A proline on a loop of the target marked one edge of the site, beside a helix bearing hydrophobic side chains, a lysine and several arginines. The target was a Bacillales protein containing an Activator of Hsp90 ATPase homologue 1/2-like C-terminal domain, and the binder was an 82-residue minibinder.

Target sequence: MEVPRQGLLPDIRMMQVVDFPIQKVWEAIATSEGIAAWFMLNDFKPALGHMFFVDASPIGLIPCKVTLIDPPNRLSYEWGKDWLLTFELRDLDGQTELTVVHSGWDVNKVAESGRTHTVAHEKLSLAWTVLINRLVRRAIKK

Starting binder: MSRRERERFEREFREFMRELERRFRREAREKGYSPEEEERIWREIVRFYNDEGYPDLFFMELFPDPEDLEVYIEAHLERARR

The predicted pose of the binder on its target:
Amino acid sequence: MEVPRQGLLPDIRMMQVVDFPIQKVWEAIATSEGIAAWFMLNDFKPALGHMFFVDASPIGLIPCKVTLIDPPNRLSYEWGKDWLLTFELRDLDGQTELTVVHSGWDVNKVAESGRTHTVAHEKLSLAWTVLINRLVRRAIKK
Amino acid sequence: MSRRERERFEREFREFMRELERRFRREAREKGYSPEEEERIWREIVRFYNDEGYPDLFFMELFPDPEDLEVYIEAHLERARR
Repeated sequence: MEVPRQGLLPDIRMMQVVDFPIQKVWEAIATSEGIAAWFMLNDFKPALGHMFFVDASPIGLIPCKVTLIDPPNRLSYEWGKDWLLTFELRDLDGQTELTVVHSGWDVNKVAESGRTHTVAHEKLSLAWTVLINRLVRRAIKK
Repeated sequence: MSRRERERFEREFREFMRELERRFRREAREKGYSPEEEERIWREIVRFYNDEGYPDLFFMELFPDPEDLEVYIEAHLERARR
């Protein structure tokens, strides 16, 4: 049996300045169609407390819940049993500063995929870079 | 997951890894990595995608097109410099 590590699994934080107005970026993160274009198929609705699913094939349907919504600046939703996704937008004179925070990491937990949080954290730290790039390419520029 | 779905994912994973390797080696060469460093980094990429002998199907589903692969290669090279 391994002794749990002392180290923390930090929040994953990614920031990118996007050369599009804040309303365009907001549509990409806060509509079902927008989220489906870069992330996962879903039945999201932009309402505080709304419970929805994302299709994280091959893992399966993951329950989510909107915990914060302040258009056009902030959206948070629970993703599965442990994770919280937070999106923050700031207008920068016609461009948008998009910040994504993926939180809820714990070295003692196992994700819905069956992977430990430690393994998932390493993979998703890299994946968020690609996902944000895809968000710009597929959900905003569409 | 059905047997047919598994076989499709495994085929798609091999194609993904082949294309990733082709693009990685081209970019690494352009950036002047030595052959030894190139192989070391490639082995880390392969290990990253093959947890306990299984392809990471979730990541394969995330990166299906060439632009995703280019972004992904750059992220791997940046990670490997540490």

All structures, and all verdicts on whether binding rose, fell or held, were computed rather than measured. Each variant was built on the best design so far, the incumbent, and edits always name binder residues.

Y72→F altered a ring in the binder's fourth helix that lay against target L126 and V130. By the model's reckoning, this variant bound far more strongly than the start, and it became the incumbent. The phenylalanine kept the same neighbours, so the gain probably came from removing a hydroxyl from nonpolar surroundings. Binder E61 also picked up a hydrogen bond to target S57.

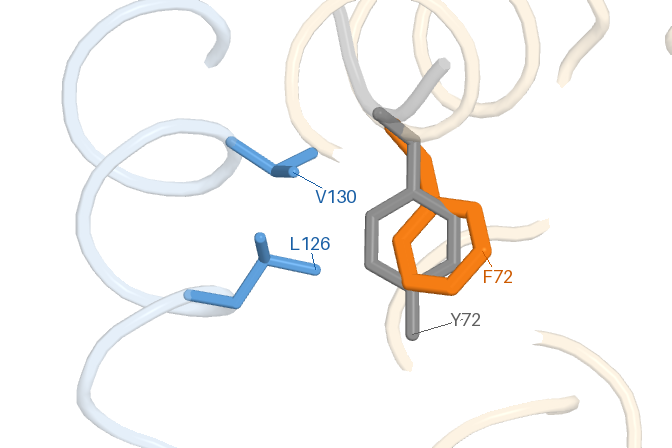
Y72→F beside target L126 and V130, with the old side chain gray, the new one orange and target residues blue. The close-ups each come from a single predicted structure, whose polar contacts are dashed; the discussion ignores those that don't recur across predictions.

L62→F came with H76→Y. The leucine had touched target L131 and made a backbone hydrogen bond to R134, while the histidine rested on target L126. The pair hurt predicted binding. F62 reached further, to target F39 and M40, but binder F59 left target A127 and binder A75 left L126. The bulkier rings may have disturbed neighbouring packing, though neither was tested alone.

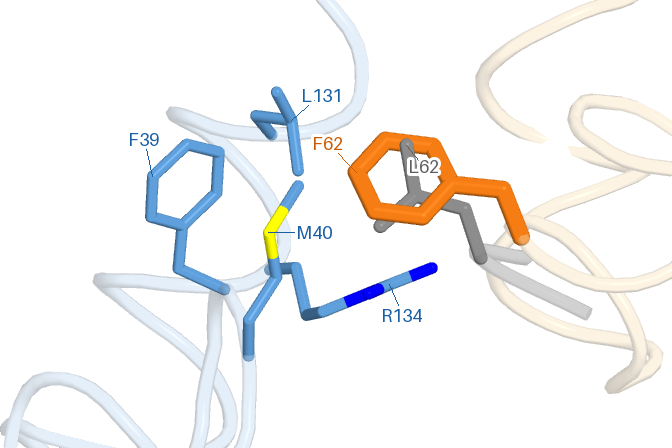
L62→F among target F39, M40, L131 and R134.

F63→L trimmed a loop residue that covered target A127, V130 and L131. The variant ranked below the incumbent in the prediction. Leucine reached only V130, which suggested that this patch needed the breadth of a ring.

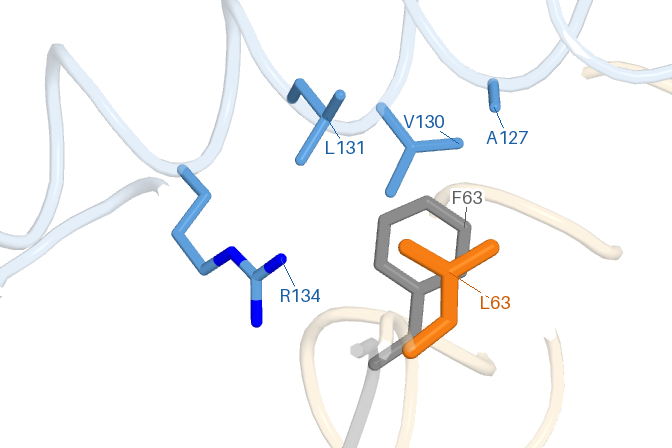
F63→L with target A127, V130, L131 and R134.

F9→Y and L57→F were tried together. F9, in the first helix, had no consistent partner, and L57, in the third, leaned on target P58. This binder was predicted to outbind the incumbent and replaced it. Both new rings met P58, as did binder M1. Aromatic faces stack well on proline, a plausible reason for the shared gain.

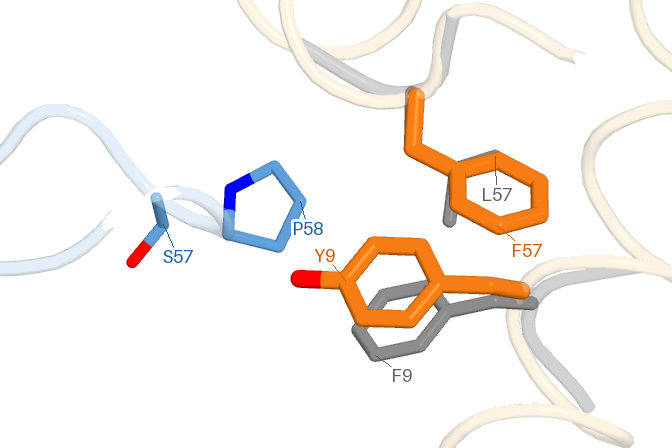
L57→F and F9→Y near target S57 and P58.

F58→H and L62→Q put polar groups into the third helix, where F58 had contacted target M40, A56 and I59, and L62 target L131. The variant was computed to bind far less strongly. H58 made a hydrogen bond to the backbone of target S57 but lost M40, and Q62 gave up L131. The new bond apparently could not repay the lost hydrophobic packing.

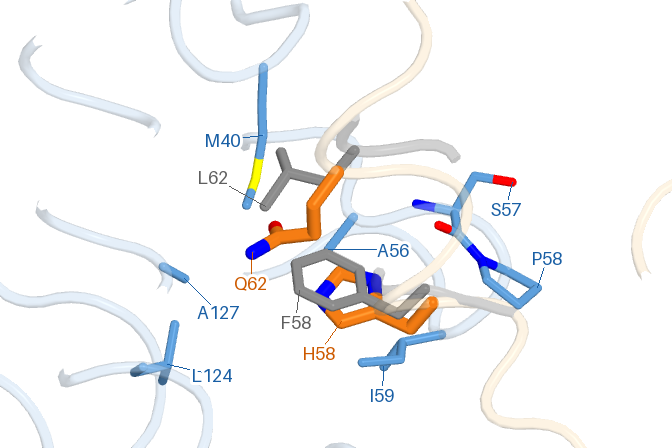
F58→H and L62→Q with target M40, A56, S57, P58, I59, L124 and A127.

Y9→F reverted the ring lying on target P58, while N50→V changed a loop residue with no lasting target contact. The model rated this variant about as good as the incumbent, which stayed. F9 still touched P58 and V50 found no partner. The hydroxyl therefore looked dispensable, pointing indirectly to F57 as the source of the earlier gain.

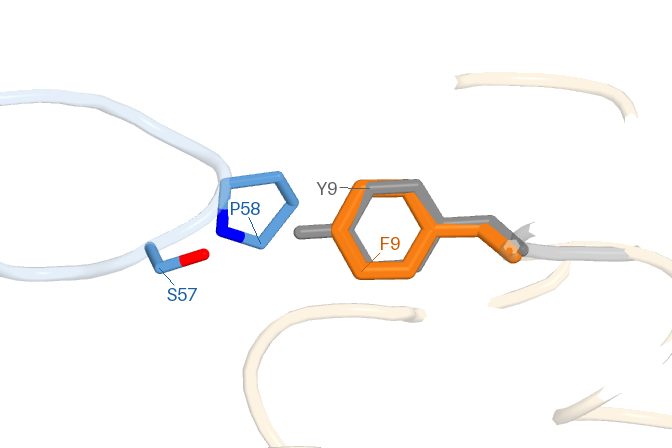
Y9→F next to target S57 and P58.

F48→L was paired with Y54→Q. F48, in the second helix, had lain along target K123 and L126 with a backbone hydrogen bond to K123, and Y54 only grazed target R115. Together they neither helped nor hurt predicted binding appreciably, and were not kept. L48 held on to K123 and traded L126 for target E122, while Q54 made a backbone hydrogen bond to R115. Such gains may have offset the loosening of binder F59 from target L124 and A127.

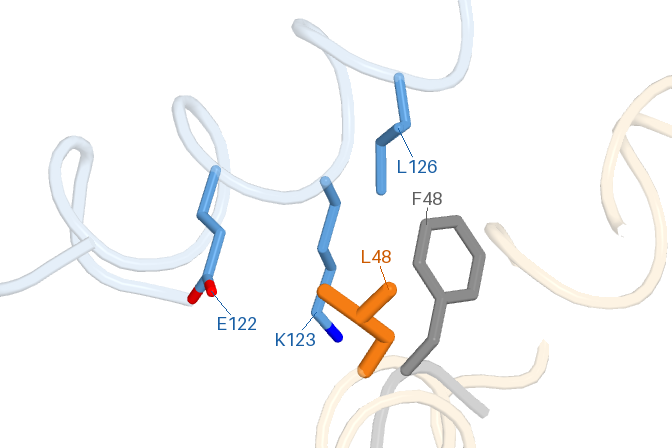
F48→L alongside target E122, K123 and L126.

E67→I and R79→V removed charges from the fourth helix. E67 had formed salt bridges with target R137 and R138, and R79 had touched target L126. The variant's computed standing was below the incumbent's. I67 still lay against R137 but could not pair with its charge, and V79 scarcely reached L126. Either loss could have been responsible.

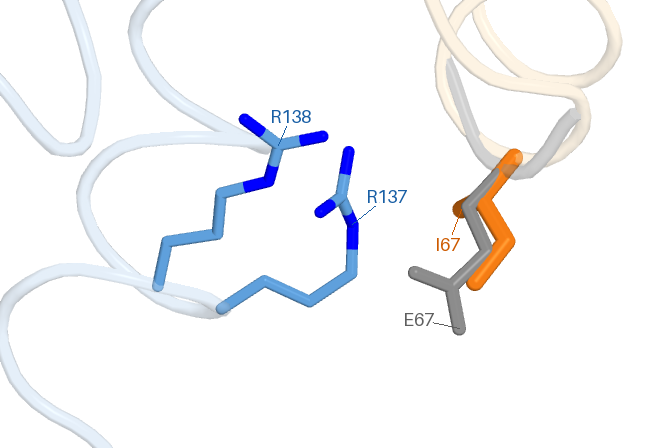
E67→I facing target R137 and R138.

F63→N placed a small amide at the position covering target A127, V130 and L131. This binder was predicted to fall far short of the incumbent. N63 left the patch and merely brushed target R138, while binder F58 slipped off target A56 and I59. Losing both size and hydrophobicity seemed to unsettle the surrounding interface as well.

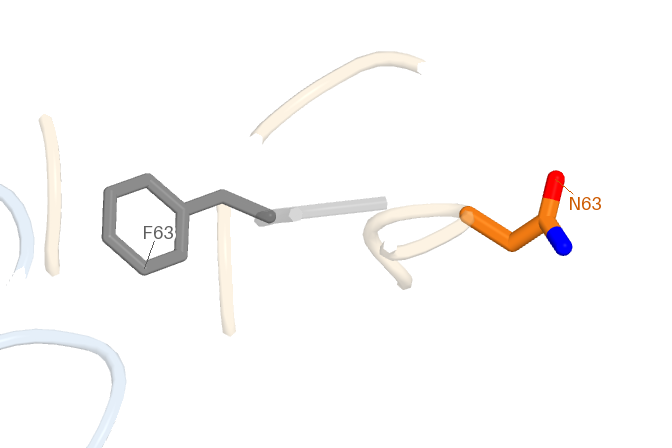
F63→N, with the old binder laid onto the new pose and no target residue near enough to draw.

F58→M exchanged the ring against target M40, A56 and I59 for a flexible chain. The variant was expected to bind less strongly than the incumbent. Methionine retained only I59, and binder L62 came away from target L131. Hydrophobicity alone was apparently not enough, and the ring's shape mattered too.

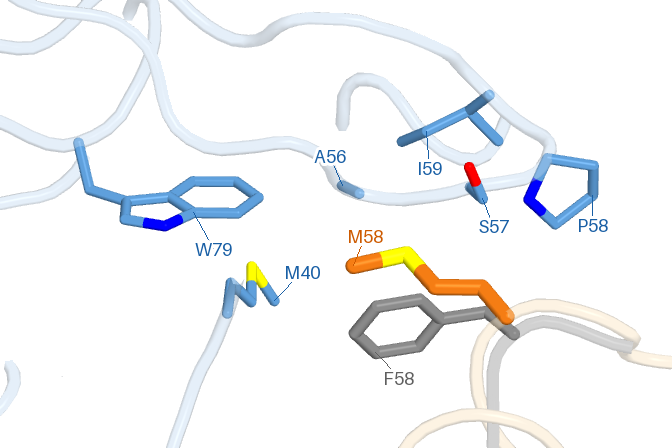
F58→M with target M40, A56, S57, P58, I59 and W79.

D68→Q neutralised a fourth-helix residue that made salt bridges with target R134 and R137. The model judged this a far weaker binder. Glutamine lay against target R134 and R138 without any charge pairing, and binder V71 lost target V130. As a single edit, it was good evidence that the arginine cluster favoured a carboxylate here.

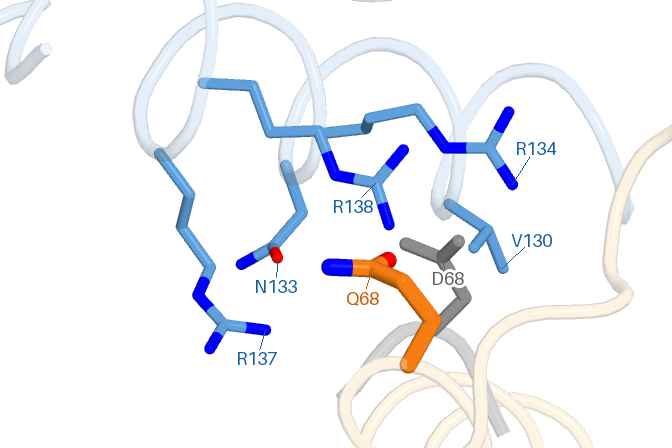
D68→Q amid target V130, N133, R134, R137 and R138.

D56→S was combined with L62→F. The loop aspartate had paired with target K123, and the leucine had contacted target L131 and R134. Predicted binding suffered badly. S56 had no regular partner, and F62 again reached target F39 and M40 while binder F59 again left target A127. The drop exceeded that of the earlier F62 variant, which hinted that the salt bridge mattered, although the backgrounds differed.

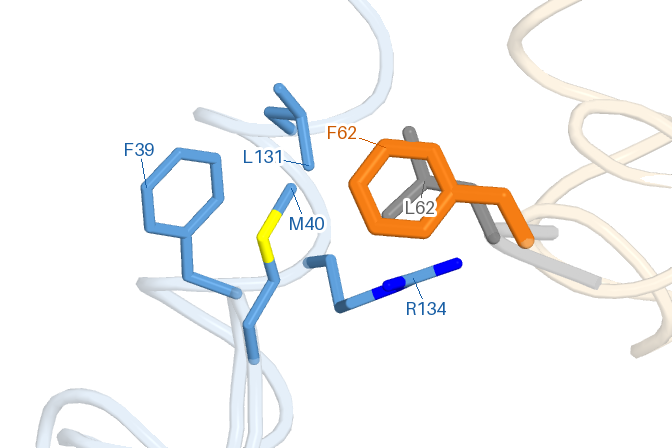
L62→F against target F39, M40, L131 and R134.

F63→L was tried again, now with Y9 and F57 present, at the ring spanning target A127, V130 and L131. The prediction placed it behind the incumbent. This time leucine reached V130 and L131 but still missed A127, again suggesting incomplete coverage.

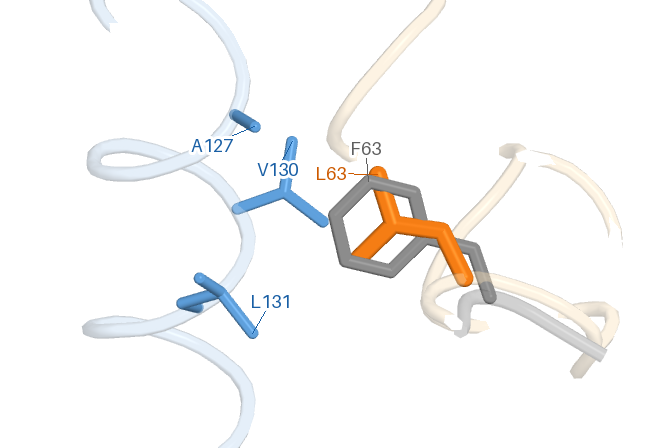
F63→L near target A127, V130 and L131.

F48→H and F58→D replaced the ring on target K123 and L126 and the ring on target M40, A56 and I59. This binder was modelled to underperform the incumbent by a wide margin. H48 lost L126, and D58 kept only I59. A carboxylate in a hydrophobic hollow was probably costly, in keeping with the other edits at 58, though the histidine may have contributed.

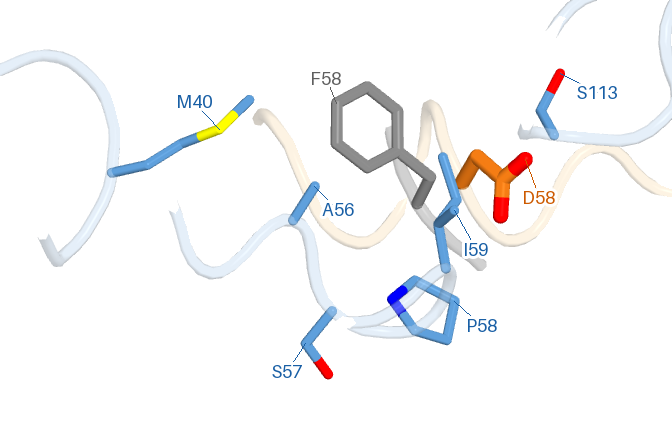
F58→D with target M40, A56, S57, P58, I59 and S113.

D51→P came with H76→Q. The loop aspartate had formed a salt bridge with target R115, and the histidine had rested on target L126. The variant was computed to bind more strongly and became the incumbent. P51 gave up the salt bridge but stayed against R115 and gained a backbone hydrogen bond to it, while Q76 remained on L126. Proline may have stiffened the loop in a useful shape, but the edits were not separated.

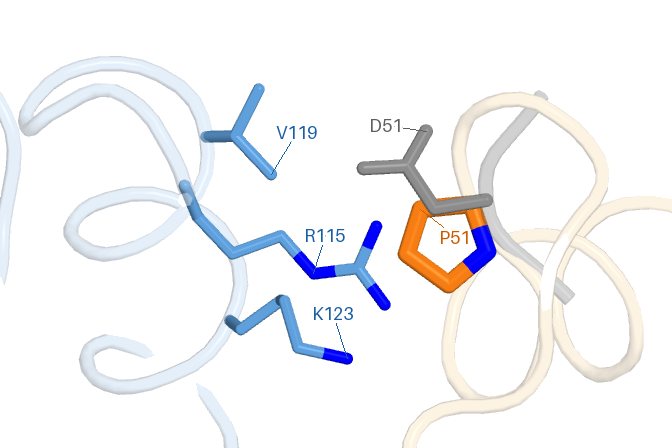
D51→P by target R115, V119 and K123.

L62→E and F72→I changed the leucine on target L131 and the ring on target L126 and V130. By the model's account, the result was a far weaker binder. E62 turned to a salt bridge with target R138, and I72 kept only V130. The whole pose shifted, pulling binder Y9 off target P58 and binder P51 off target R115. The new charge pair seemed a poor substitute for hydrophobic anchoring.

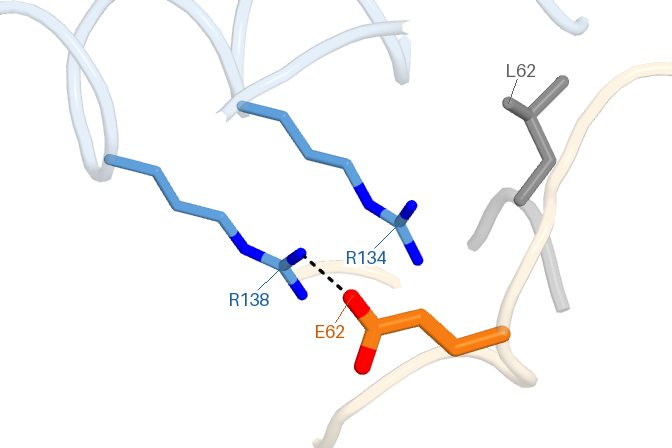
L62→E with target R134 and R138, the old binder laid onto the new pose.

F48→H was joined by E67→N. F48 had engaged target K123 and L126, and E67 had paired with target R137. These edits sharply reduced predicted binding. H48 lost K123, including the backbone hydrogen bond, N67 lost the salt bridge, and binder F59 left target L124 and A127. Both positions had featured in earlier setbacks, always with another edit, so the blame could not be divided.

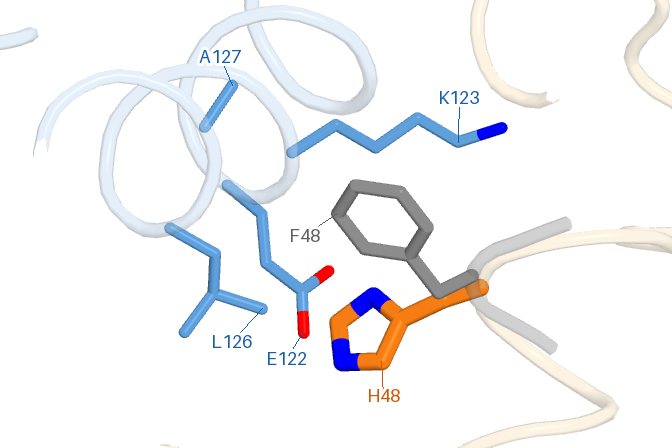
F48→H with target E122, K123, L126 and A127.

The best design carried F9→Y, D51→P, L57→F, Y72→F and H76→Q. It was predicted to bind far better than the start, with a confidently modelled interface.

Final binder: MSRRERERYEREFREFMRELERRFRREAREKGYSPEEEERIWREIVRFYNPEGYPDFFFMELFPDPEDLEVFIEAQLERARR

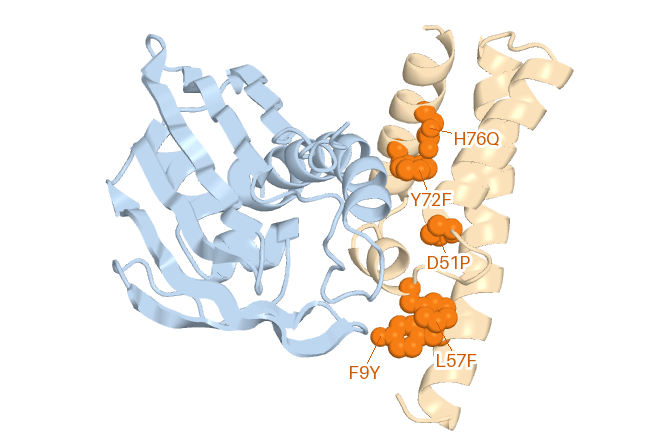
The final complex, with the target pale blue, the binder pale orange and side chains that differ from the start as orange spheres.

For this target, the predictions favoured an aromatic core with acidic edges. The clearest preferences were binder F58 against target M40, A56 and I59, F63 across target A127, V130 and L131, and F72, without a hydroxyl, on target L126 and V130. Binder F59 lay within that core but was never edited. Evidence from paired edits supported leucine at 62, a nonpolar residue at 48, rings at 9 and 57 around target P58, and P51 together with Q76.

At the edges, the predictions favoured binder D68 against target R134 and R137 and, less certainly, E67 against R137 and D56 against target K123. The changes to avoid were shrinking the rings at 58 and 63, putting polar or charged groups into the core, and neutralising those acids. Extra contacts were no guarantee, since both variants with F62 reached more of the target at that position and were still predicted to bind less well.